# Antibody side chains at the surface of the RelE toxin

The target is the addiction module toxin RelE from Gammaproteobacteria.

Target sequence: MKIFIVDDTETALSVPLILNAMSHELRISLFNKLNTYVEHGDIYSCKNLKVLKPKIWKYKGTIYKLRVDAGKESIRVLFAKSKEGDIVIIHVFVKTTRKTPQKEAYRAITVNNLLYKLEKKLYIS

Starting antibody Fv, with its heavy chain (HC) and light chain (LC) each numbered sequentially: VH: QVQLQQSGAELVRPGTSVKVSCKASGYSFTTYPIEWIKQRPGQGLEWIGVIQASEGTTNYNEKFRVKATLTADKSSSTAYMQLSSLTSDDSAVYFCARKRLKYWGQGTLVTVSA VL: DIVMTQAAPSVPVTPGESVSISCRSSKSLLNPYGVNLLFWFLQRPGQSPQVLIYRASARASGVPDRFSGSGSGTAFTLRISRVEAEDVGVYYCMQLSPDLDTFGSGTRLEIK

Modelled complex:
């Protein structure tokens, strides 16, 4: 199982830019926790995984939302599943409220709708 | 250097099919989509569709959904477009492109003549 | 579907002068994260199209700074200052959407 990230400079849809705005410690913690899932291949049975509900957010498809805790901060990793079962990260944000903020959900939906047109880079293999 | 090399010009009869190839070189073929664009002589550009080479997933402009079939061969790093039931309206230059239309092939002229 | 309109089919220009090329869309191209998914291309005679401008205003690498894009929403402009002979060709705007990419009809730049 591989993890890709969306990094498409022509549309400015870039997960690396979001990650680079995070602290170094947070980025390393996120990378290490995601790498654990790659090594064991069990992300889809993880209790920290939920789905951004299509009926609530009015979109087609499936956007997964993974909770990752790092110290006092909690991150949400939003991703799509490729046909081959790989992960494509489409958005990441630091969670400050119990509900997913509208702007974060709509950004993830926007990226997901364009995903087949966007450049992706290998992040973890 | 990223390059897209397209197959040569085609002169074909109405009612037949033609298959245009687009060979990618440089970086990995499977990490980017390939898009196809039609240009009739002296006319503008029409988007035909796109293929994700890694998954074989396609999406078409409805105008071309029956006319065009997009495929890809990972082992040769080549994308293909087949045009079926050719008519004179299909006479055009066909381009492949990648990376949100940053890199374009040189174009393939298809001429449909009785 | 989103219709892209370039009202001028051609624009004559004297070398060294400036020219503007207009493009309108039937729907706003501004997405929820504040970016206009509008692109400008140049096709020189006998060549493949090349991208000039991403996201309405960002120049592609290698494009001279005399090319600039502006506008938002439904109305966009490509400006070419100090036009040179190599700028001759057809200029297309394009929108990117989930369903389909749509090009404008093109505006030919002609040297007087």
């Amino acid at each position: 199982m591989k993890i890709f990230i969306v990094d498409d400079t022509e549309t400015a849809l870039s997960v690396p830019l979001i990650l680079n705005a995070m602290s170094h410690e947070l980025r390393i913690s996120l990378f290490n926790k995601l790498n654990t899932y790659v090594e064991h291949g069990d992300i889809y049975s993880c209790k920290n995984l939920k789905v951004l509900k299509p009926k609530i957010w009015k979109y087609k498809g499936t956007i997964y939302k993974l909770r990752v805790d790092a110290g006092k901060e909690s991150i949400r990793v939003l991703f799509a599943k490729s046909k081959e079962g790989d992960i494509v990260i489409i958005h990441v944000f630091v969670k400050t409220t119990r509900k997913t903020p509208q702007k974060e959900a709509y950004r993830a939906i926007t990226v997901n709708n364009l995903l087949y047109k966007l450049e992706k880079k290998l992040y973890i293999s | 250097q990223v390059q897209l090399q397209q197959s040569g010009a085609e002169l074909v009869r109405p009612g037949t099919s033609v298959k245009v190839s687009c060979k990618a070189s440089g970086y990995s073929f499977t990490t980017y989509p390939i898009e196809w664009i039609k240009q009739r002589p002296g006319q503008g550009l029409e988007w035909i569709g796109v293929i994700q080479a890694s998954e074989g997933t396609t999406n078409y402009n409805e105008k071309f959904r029956v006319k065009a079939t997009l495929t890809a061969d990972k082992s040769s790093s080549t994308a293909y477009m087949q045009l079926s039931s050719l008519t004179s309206d299909d006479s055009a230059v066909y381009f492949c492109a990648r990376k949100r239309l940053k890199y374009w092939g040189q174009g393939t002229l298809v001429t449909v003549s009785a | 579907d989103i219709v892209m309109t370039q009202a001028a089919p051609s624009v004559p220009v004297t070398p060294g002068e400036s020219v503007s090329i207009s493009c309108r869309s039937s729907k706003s191209l501004l997405n929820p994260y504040g970016v206009n998914l509008l692109f400008w291309f140049l096709q020189r005679p006998g060549q493949s199209p090349q991208v000039l401008i991403y996201r309405a205003s960002a120049r592609a690498s290698g494009v001279p700074d005399r090319f600039s894009g502006s506008g938002s929403g439904t109305a966009f402009t490509l400006r070419i200052s100090r036009v040179e002979a190599e700028d001759v060709g057809v200029y297309y705007c394009m929108q990117l959407s989930p369903d389909l990419d749509t090009f404008g009809s093109g505006t030919r730049l002609e040297i007087k």

Every structure and outcome here comes from computation, and none from measurement.

## 1. LC V35W

If LC V35W is made, the binder is predicted to bind worse than the reference, meaning the best design so far, here the starting one. This CDR-L1 valine only grazes target T11 and A12. Tryptophan may be too bulky, but the variant yields no reliable model of the complex to confirm it.

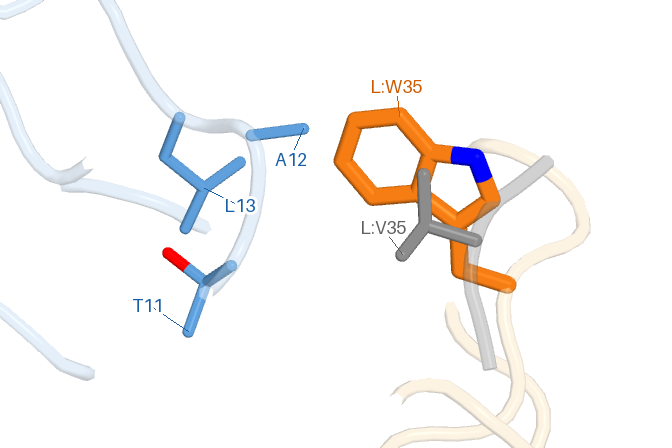
LC V35W beside target T11, A12 and L13, with the old side chain in gray, the new one in orange and target residues in blue. Each close-up shows one of several predicted models, with close polar atoms joined by dashes; the description keeps to bonds found in a majority of the models.

## 2. LC S97W

Assessed by modelling, LC S97W underperforms the reference. The serine, in CDR-L3, hydrogen-bonds through its backbone to target K117. A large ring could disturb that arrangement, although the variant's placement is too uncertain to say.

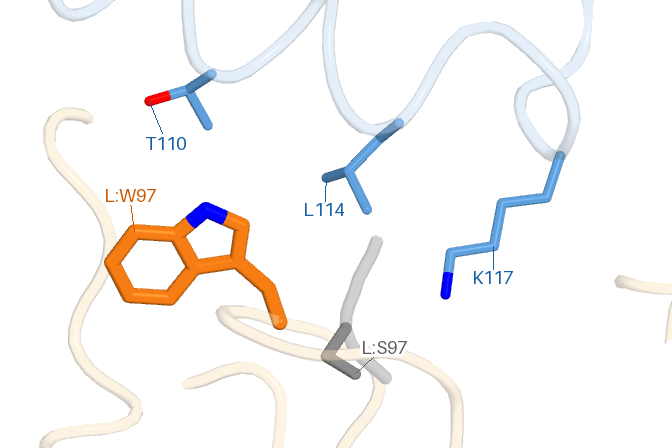
LC S97W with target T110, L114 and K117.

## 3. HC R100K

With HC R100K, predicted binding rises sharply. The CDR-H3 arginine lies against target E10 and K117, close to the latter's like charge. Lysine sheds that unfavorable pairing and forms salt bridges with target D8 and E10. HC K99 also gains a salt bridge to E10, and LC N31 meets target T110. LC Y33 trades its hydrogen bond to the target's T11 backbone for one to H91.

Both side chains are positive, so the benefit probably comes from how the charges settle around this acidic patch. This variant becomes the reference.

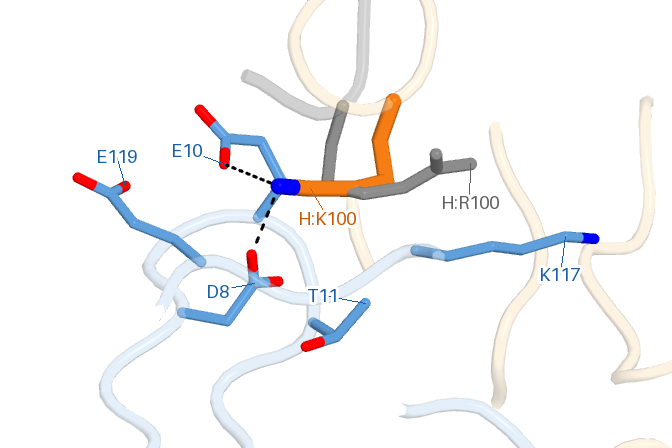
HC R100K with target D8, E10, T11, K117 and E119.

## 4. LC Y33F

Relative to the reference, LC Y33F makes a far better predicted binder. The CDR-L1 tyrosine rests on target L13, R107 and V111 and hydrogen-bonds to H91. Phenylalanine gives up that bond, keeps the packing and adds target T110. These largely nonpolar surroundings seem to suit a plain ring better than one with a hydroxyl to accommodate. The replacement is carried forward.

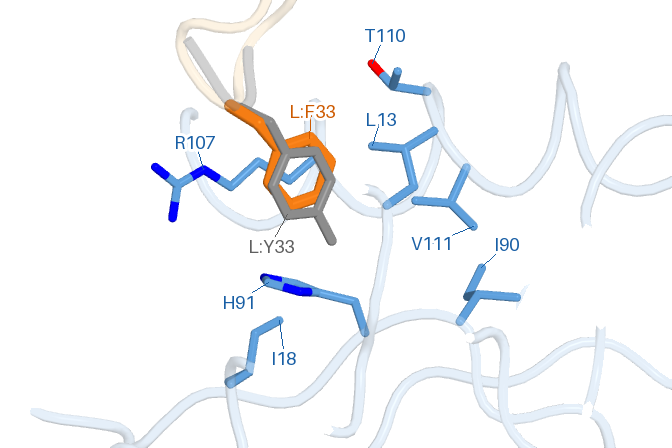
LC Y33F among target L13, H91, R107, T110 and V111.

## 5. HC P33V and LC V35I

With HC P33V and LC V35I together, the binder likely ranks above the reference. In CDR-H1, proline and valine alike only brush target Y116. In CDR-L1, the valine skims target T11, whereas the longer isoleucine sits against A12. HC E55 also gains contact with target K83. Filling a small gap is a plausible explanation, but neither replacement is tested alone, so neither can take the credit. Both enter the reference.

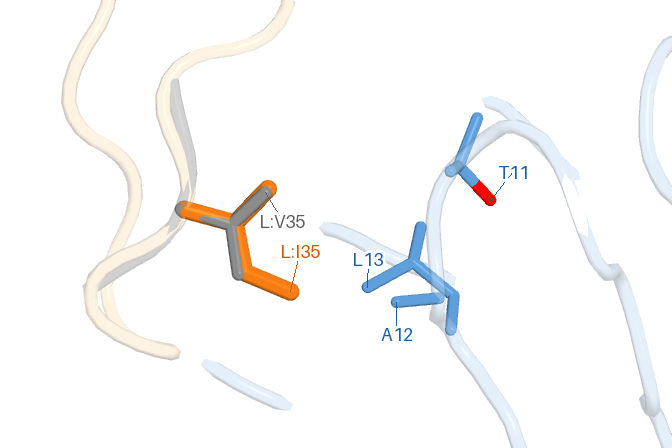
LC V35I with target T11, A12 and L13.

## 6. LC L37Y

If LC L37Y is made, the binder is expected to bind worse. The CDR-L1 leucine leans on target T11. Tyrosine keeps that contact, adds a hydrogen bond to the T11 backbone and reaches target L114. However, LC N31 loses target T110, and LC P32 loses its packing and backbone hydrogen bond with R107. The larger ring appears to make local gains at the expense of the rest of its loop.

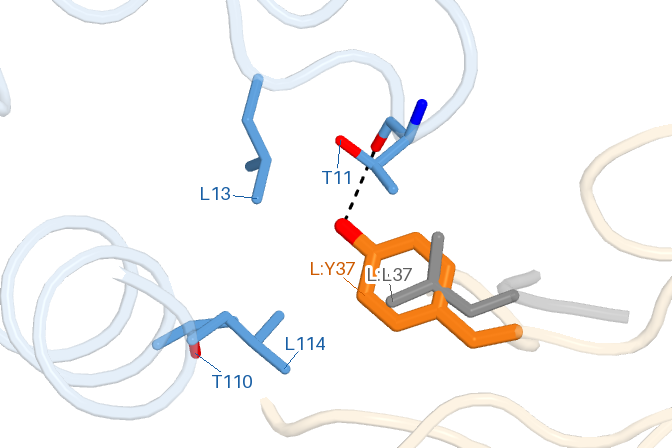
LC L37Y with target T11, L13, T110 and L114.

## 7. HC K100P

The HC K100P variant falls short of the reference in the predictions. In the current reference, the lysine forms a salt bridge with target D8, lies against E10 and hydrogen-bonds to the K117 backbone. Proline retains only the E10 contact. It has neither a charge nor a hydrogen-bond donor, which likely explains the loss.

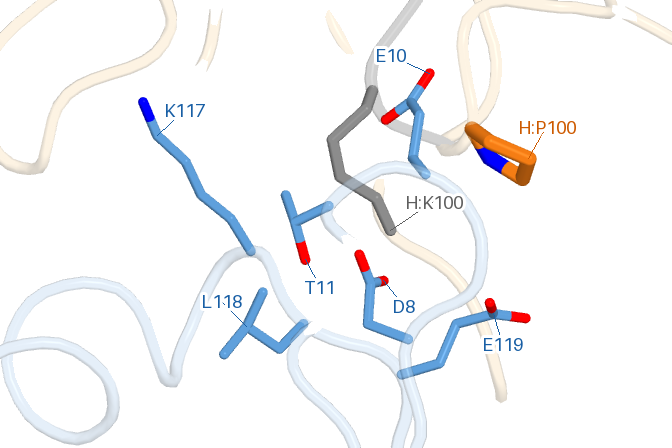
HC K100P with target D8, E10, T11 and K117.

## 8. LC P32R

Modelled binding drops with LC P32R. This CDR-L1 proline nestles against target Y106, R107 and T110, and its backbone hydrogen-bonds to R107. Arginine still touches Y106 and R107 but loses T110 and the hydrogen bond. New contacts from HC E55 and K100 evidently do not compensate. The compact proline ring may fit this helix better than a long, flexible chain.

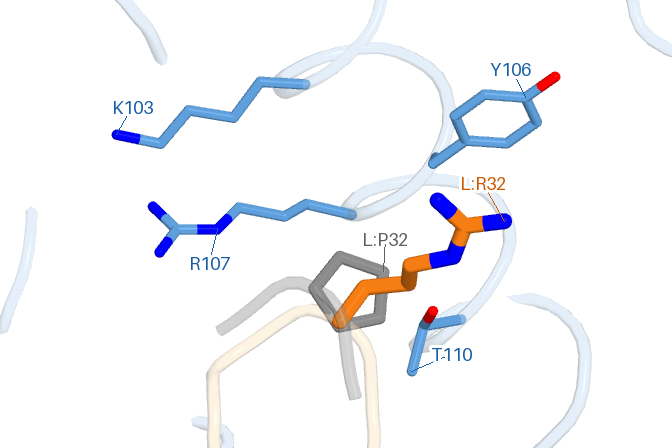
LC P32R with target K103, Y106, R107 and T110.

## 9. HC Y32T

Compared with the reference, HC Y32T gives a poorer predicted binder. The CDR-H1 tyrosine lies against target E119, which the shorter threonine hardly reaches. HC K100 picks up packing with target D8 and T11, but the ring's reach seems to be worth more.

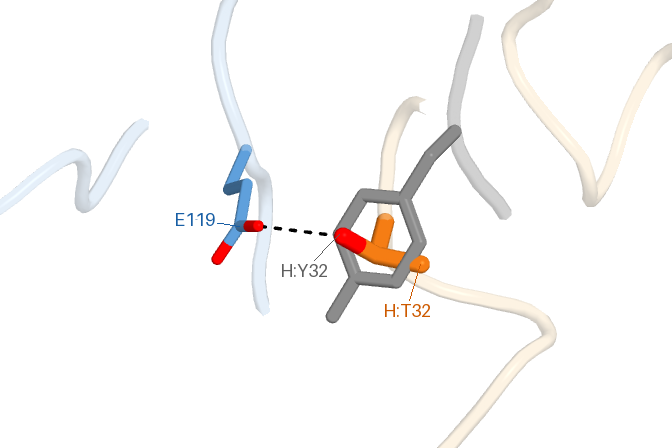
HC Y32T with target E119.

## 10. LC I35P

With LC I35P, the binder likely ranks far below the reference. Isoleucine's contact with target A12 gives way to glancing contacts with T11 and L13. LC F33 gains target K103 and Y106, while LC N31 loses T110 and LC P32 loses Y106 and its hydrogen bond to R107. These shifts suggest that proline's constrained backbone resets the whole loop.

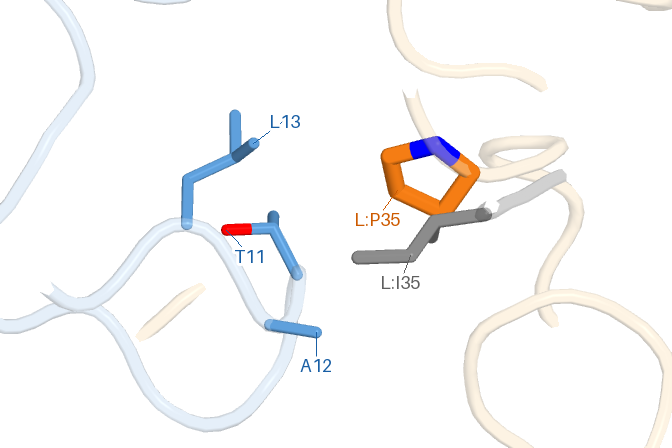
LC I35P with target T11, A12 and L13.

## 11. HC K100R and LC F33R

If HC K100R and LC F33R are both made, the binder is predicted to bind far worse. HC R100 preserves the lysine's contacts, including the salt bridge to target D8, but HC K99 loses its bridge to E10. LC R33 loses the ring's contacts with target H91 and V111, touches T110 and brings positive charge close to R107, from which LC P32 detaches. Repulsion may contribute, but arginine at HC 100 has already fared worse than lysine, so the blame cannot be divided.

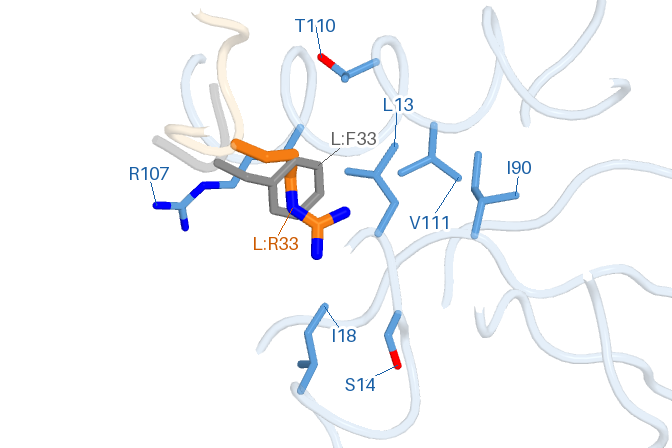
LC F33R with target L13, R107, T110 and V111.

## 12. LC R55Q

In the model, LC R55Q performs about like the reference. Both side chains at this CDR-L2 position hydrogen-bond to the backbone of target T9 and E10 and lie against T11 and A12, though glutamine no longer packs against E10. Elsewhere, HC Q52 gains contact with target Y116 as HC N59 loses its hydrogen bond to it. Donating hydrogen bonds appears to matter more here than charge. The reference keeps arginine.

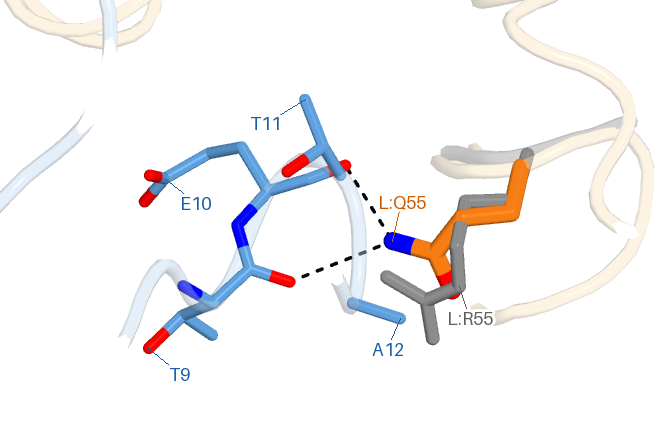
LC R55Q with target T9, E10, T11 and A12.

## 13. HC T57E and LC F33K

Predicted binding falls steeply with HC T57E and LC F33K together. In the reference, the CDR-H2 threonine hydrogen-bonds to target K83, and the phenylalanine sits among target L13, H91, R107 and V111. The variant has no dependable bound structure. Lysine may be ill suited to the ring's site, but its effect cannot be separated from the glutamate's.

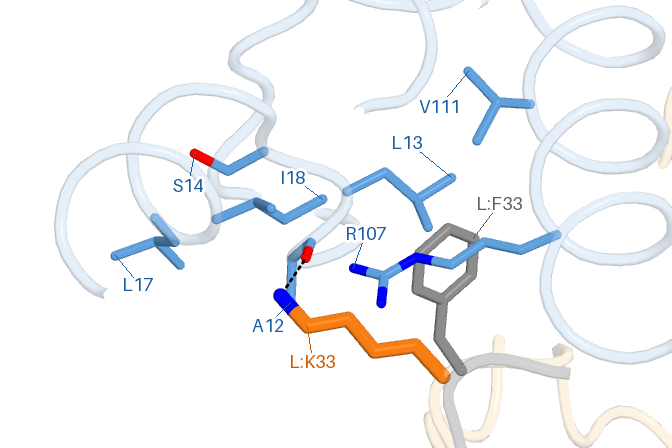
LC F33K with target L13, I18, R107 and V111.

## 14. LC P32M

Against the reference, LC P32M yields a weaker predicted binder. Methionine keeps the proline's contacts with target Y106 and R107, including the backbone hydrogen bond, but loses T110. Since this neutral side chain also falls short, charge alone is unlikely to explain the result with arginine. Both lack proline's rigidity and its contact with T110.

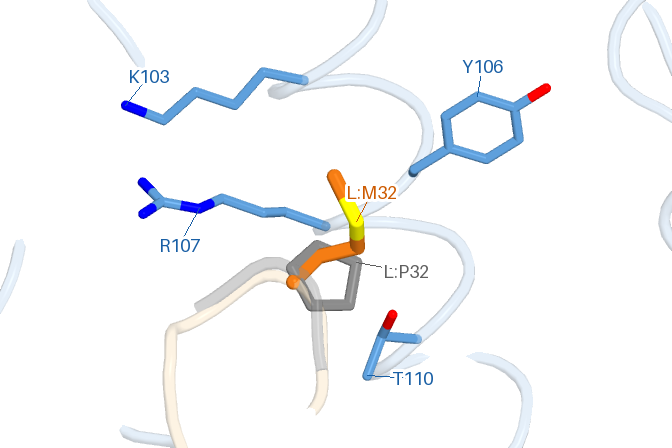
LC P32M with target K103, Y106, R107 and T110.

## 15. LC L96I

With LC L96I, the binder likely ranks alongside the reference. The CDR-L3 leucine rests on target L114 and K117, while isoleucine only brushes these and T11. Added packing of HC K100 against target T11 and HC K102 against E10 may offset the looser fit. Leucine stays.

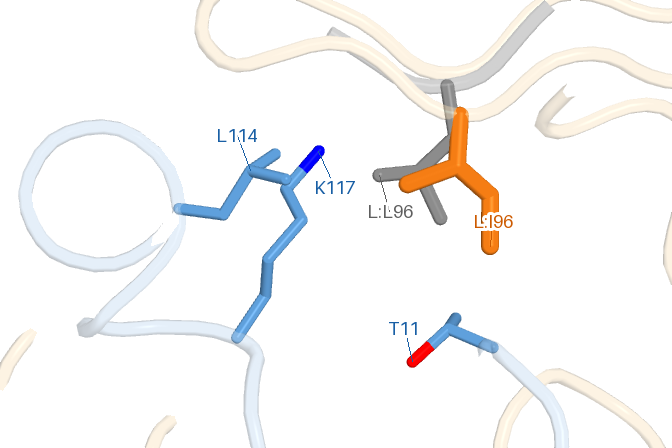
LC L96I with target T11, L114 and K117.

## What this target wants

The best design carries HC P33V, HC R100K, LC Y33F and LC V35I. It is predicted to bind far better than the start, with a confidently modelled interface.

Final sequence: VH: QVQLQQSGAELVRPGTSVKVSCKASGYSFTTYVIEWIKQRPGQGLEWIGVIQASEGTTNYNEKFRVKATLTADKSSSTAYMQLSSLTSDDSAVYFCARKKLKYWGQGTLVTVSA VL: DIVMTQAAPSVPVTPGESVSISCRSSKSLLNPFGINLLFWFLQRPGQSPQVLIYRASARASGVPDRFSGSGSGTAFTLRISRVEAEDVGVYYCMQLSPDLDTFGSGTRLEIK

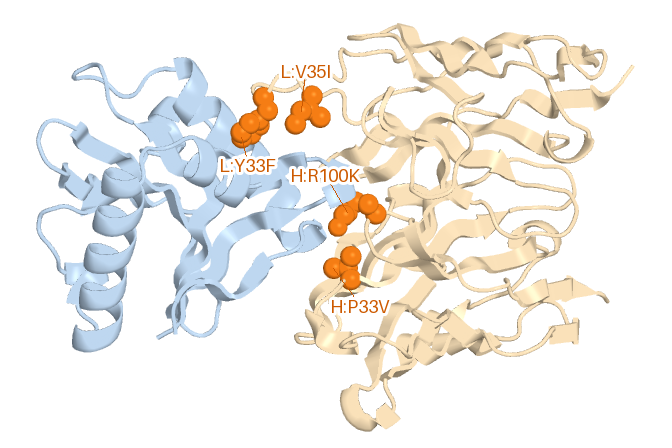
The final complex, with the target in pale blue, the binder in pale orange and side chains that differ from the start as orange spheres.

The predictions favor positive charge in CDR-H3, where HC K99, K100 and K102 face the acidic target residues D8, E10 and E119. At HC 100, lysine is preferred to arginine or proline. In CDR-L1, they favor a close, mostly nonpolar fit: proline at LC 32 against target Y106, R107 and T110, phenylalanine at LC 33 between L13 and V111, and medium aliphatic side chains at LC 35 and 37 against A12 and T11.

HC 32 does better with tyrosine's reach toward target E119. LC 55 accepts arginine or glutamine as a donor to the target backbone, and LC 96 accepts leucine or isoleucine. CDR-L3 also holds target K117 through the LC S97 backbone and a salt bridge from LC D101, although the aspartate is never varied.

The models disfavor tryptophan at LC 35 or 97, proline at LC 35, tyrosine at LC 37 and long, flexible side chains at LC 32. Positive charge at LC 33 also looks risky, though it is only tested alongside other replacements.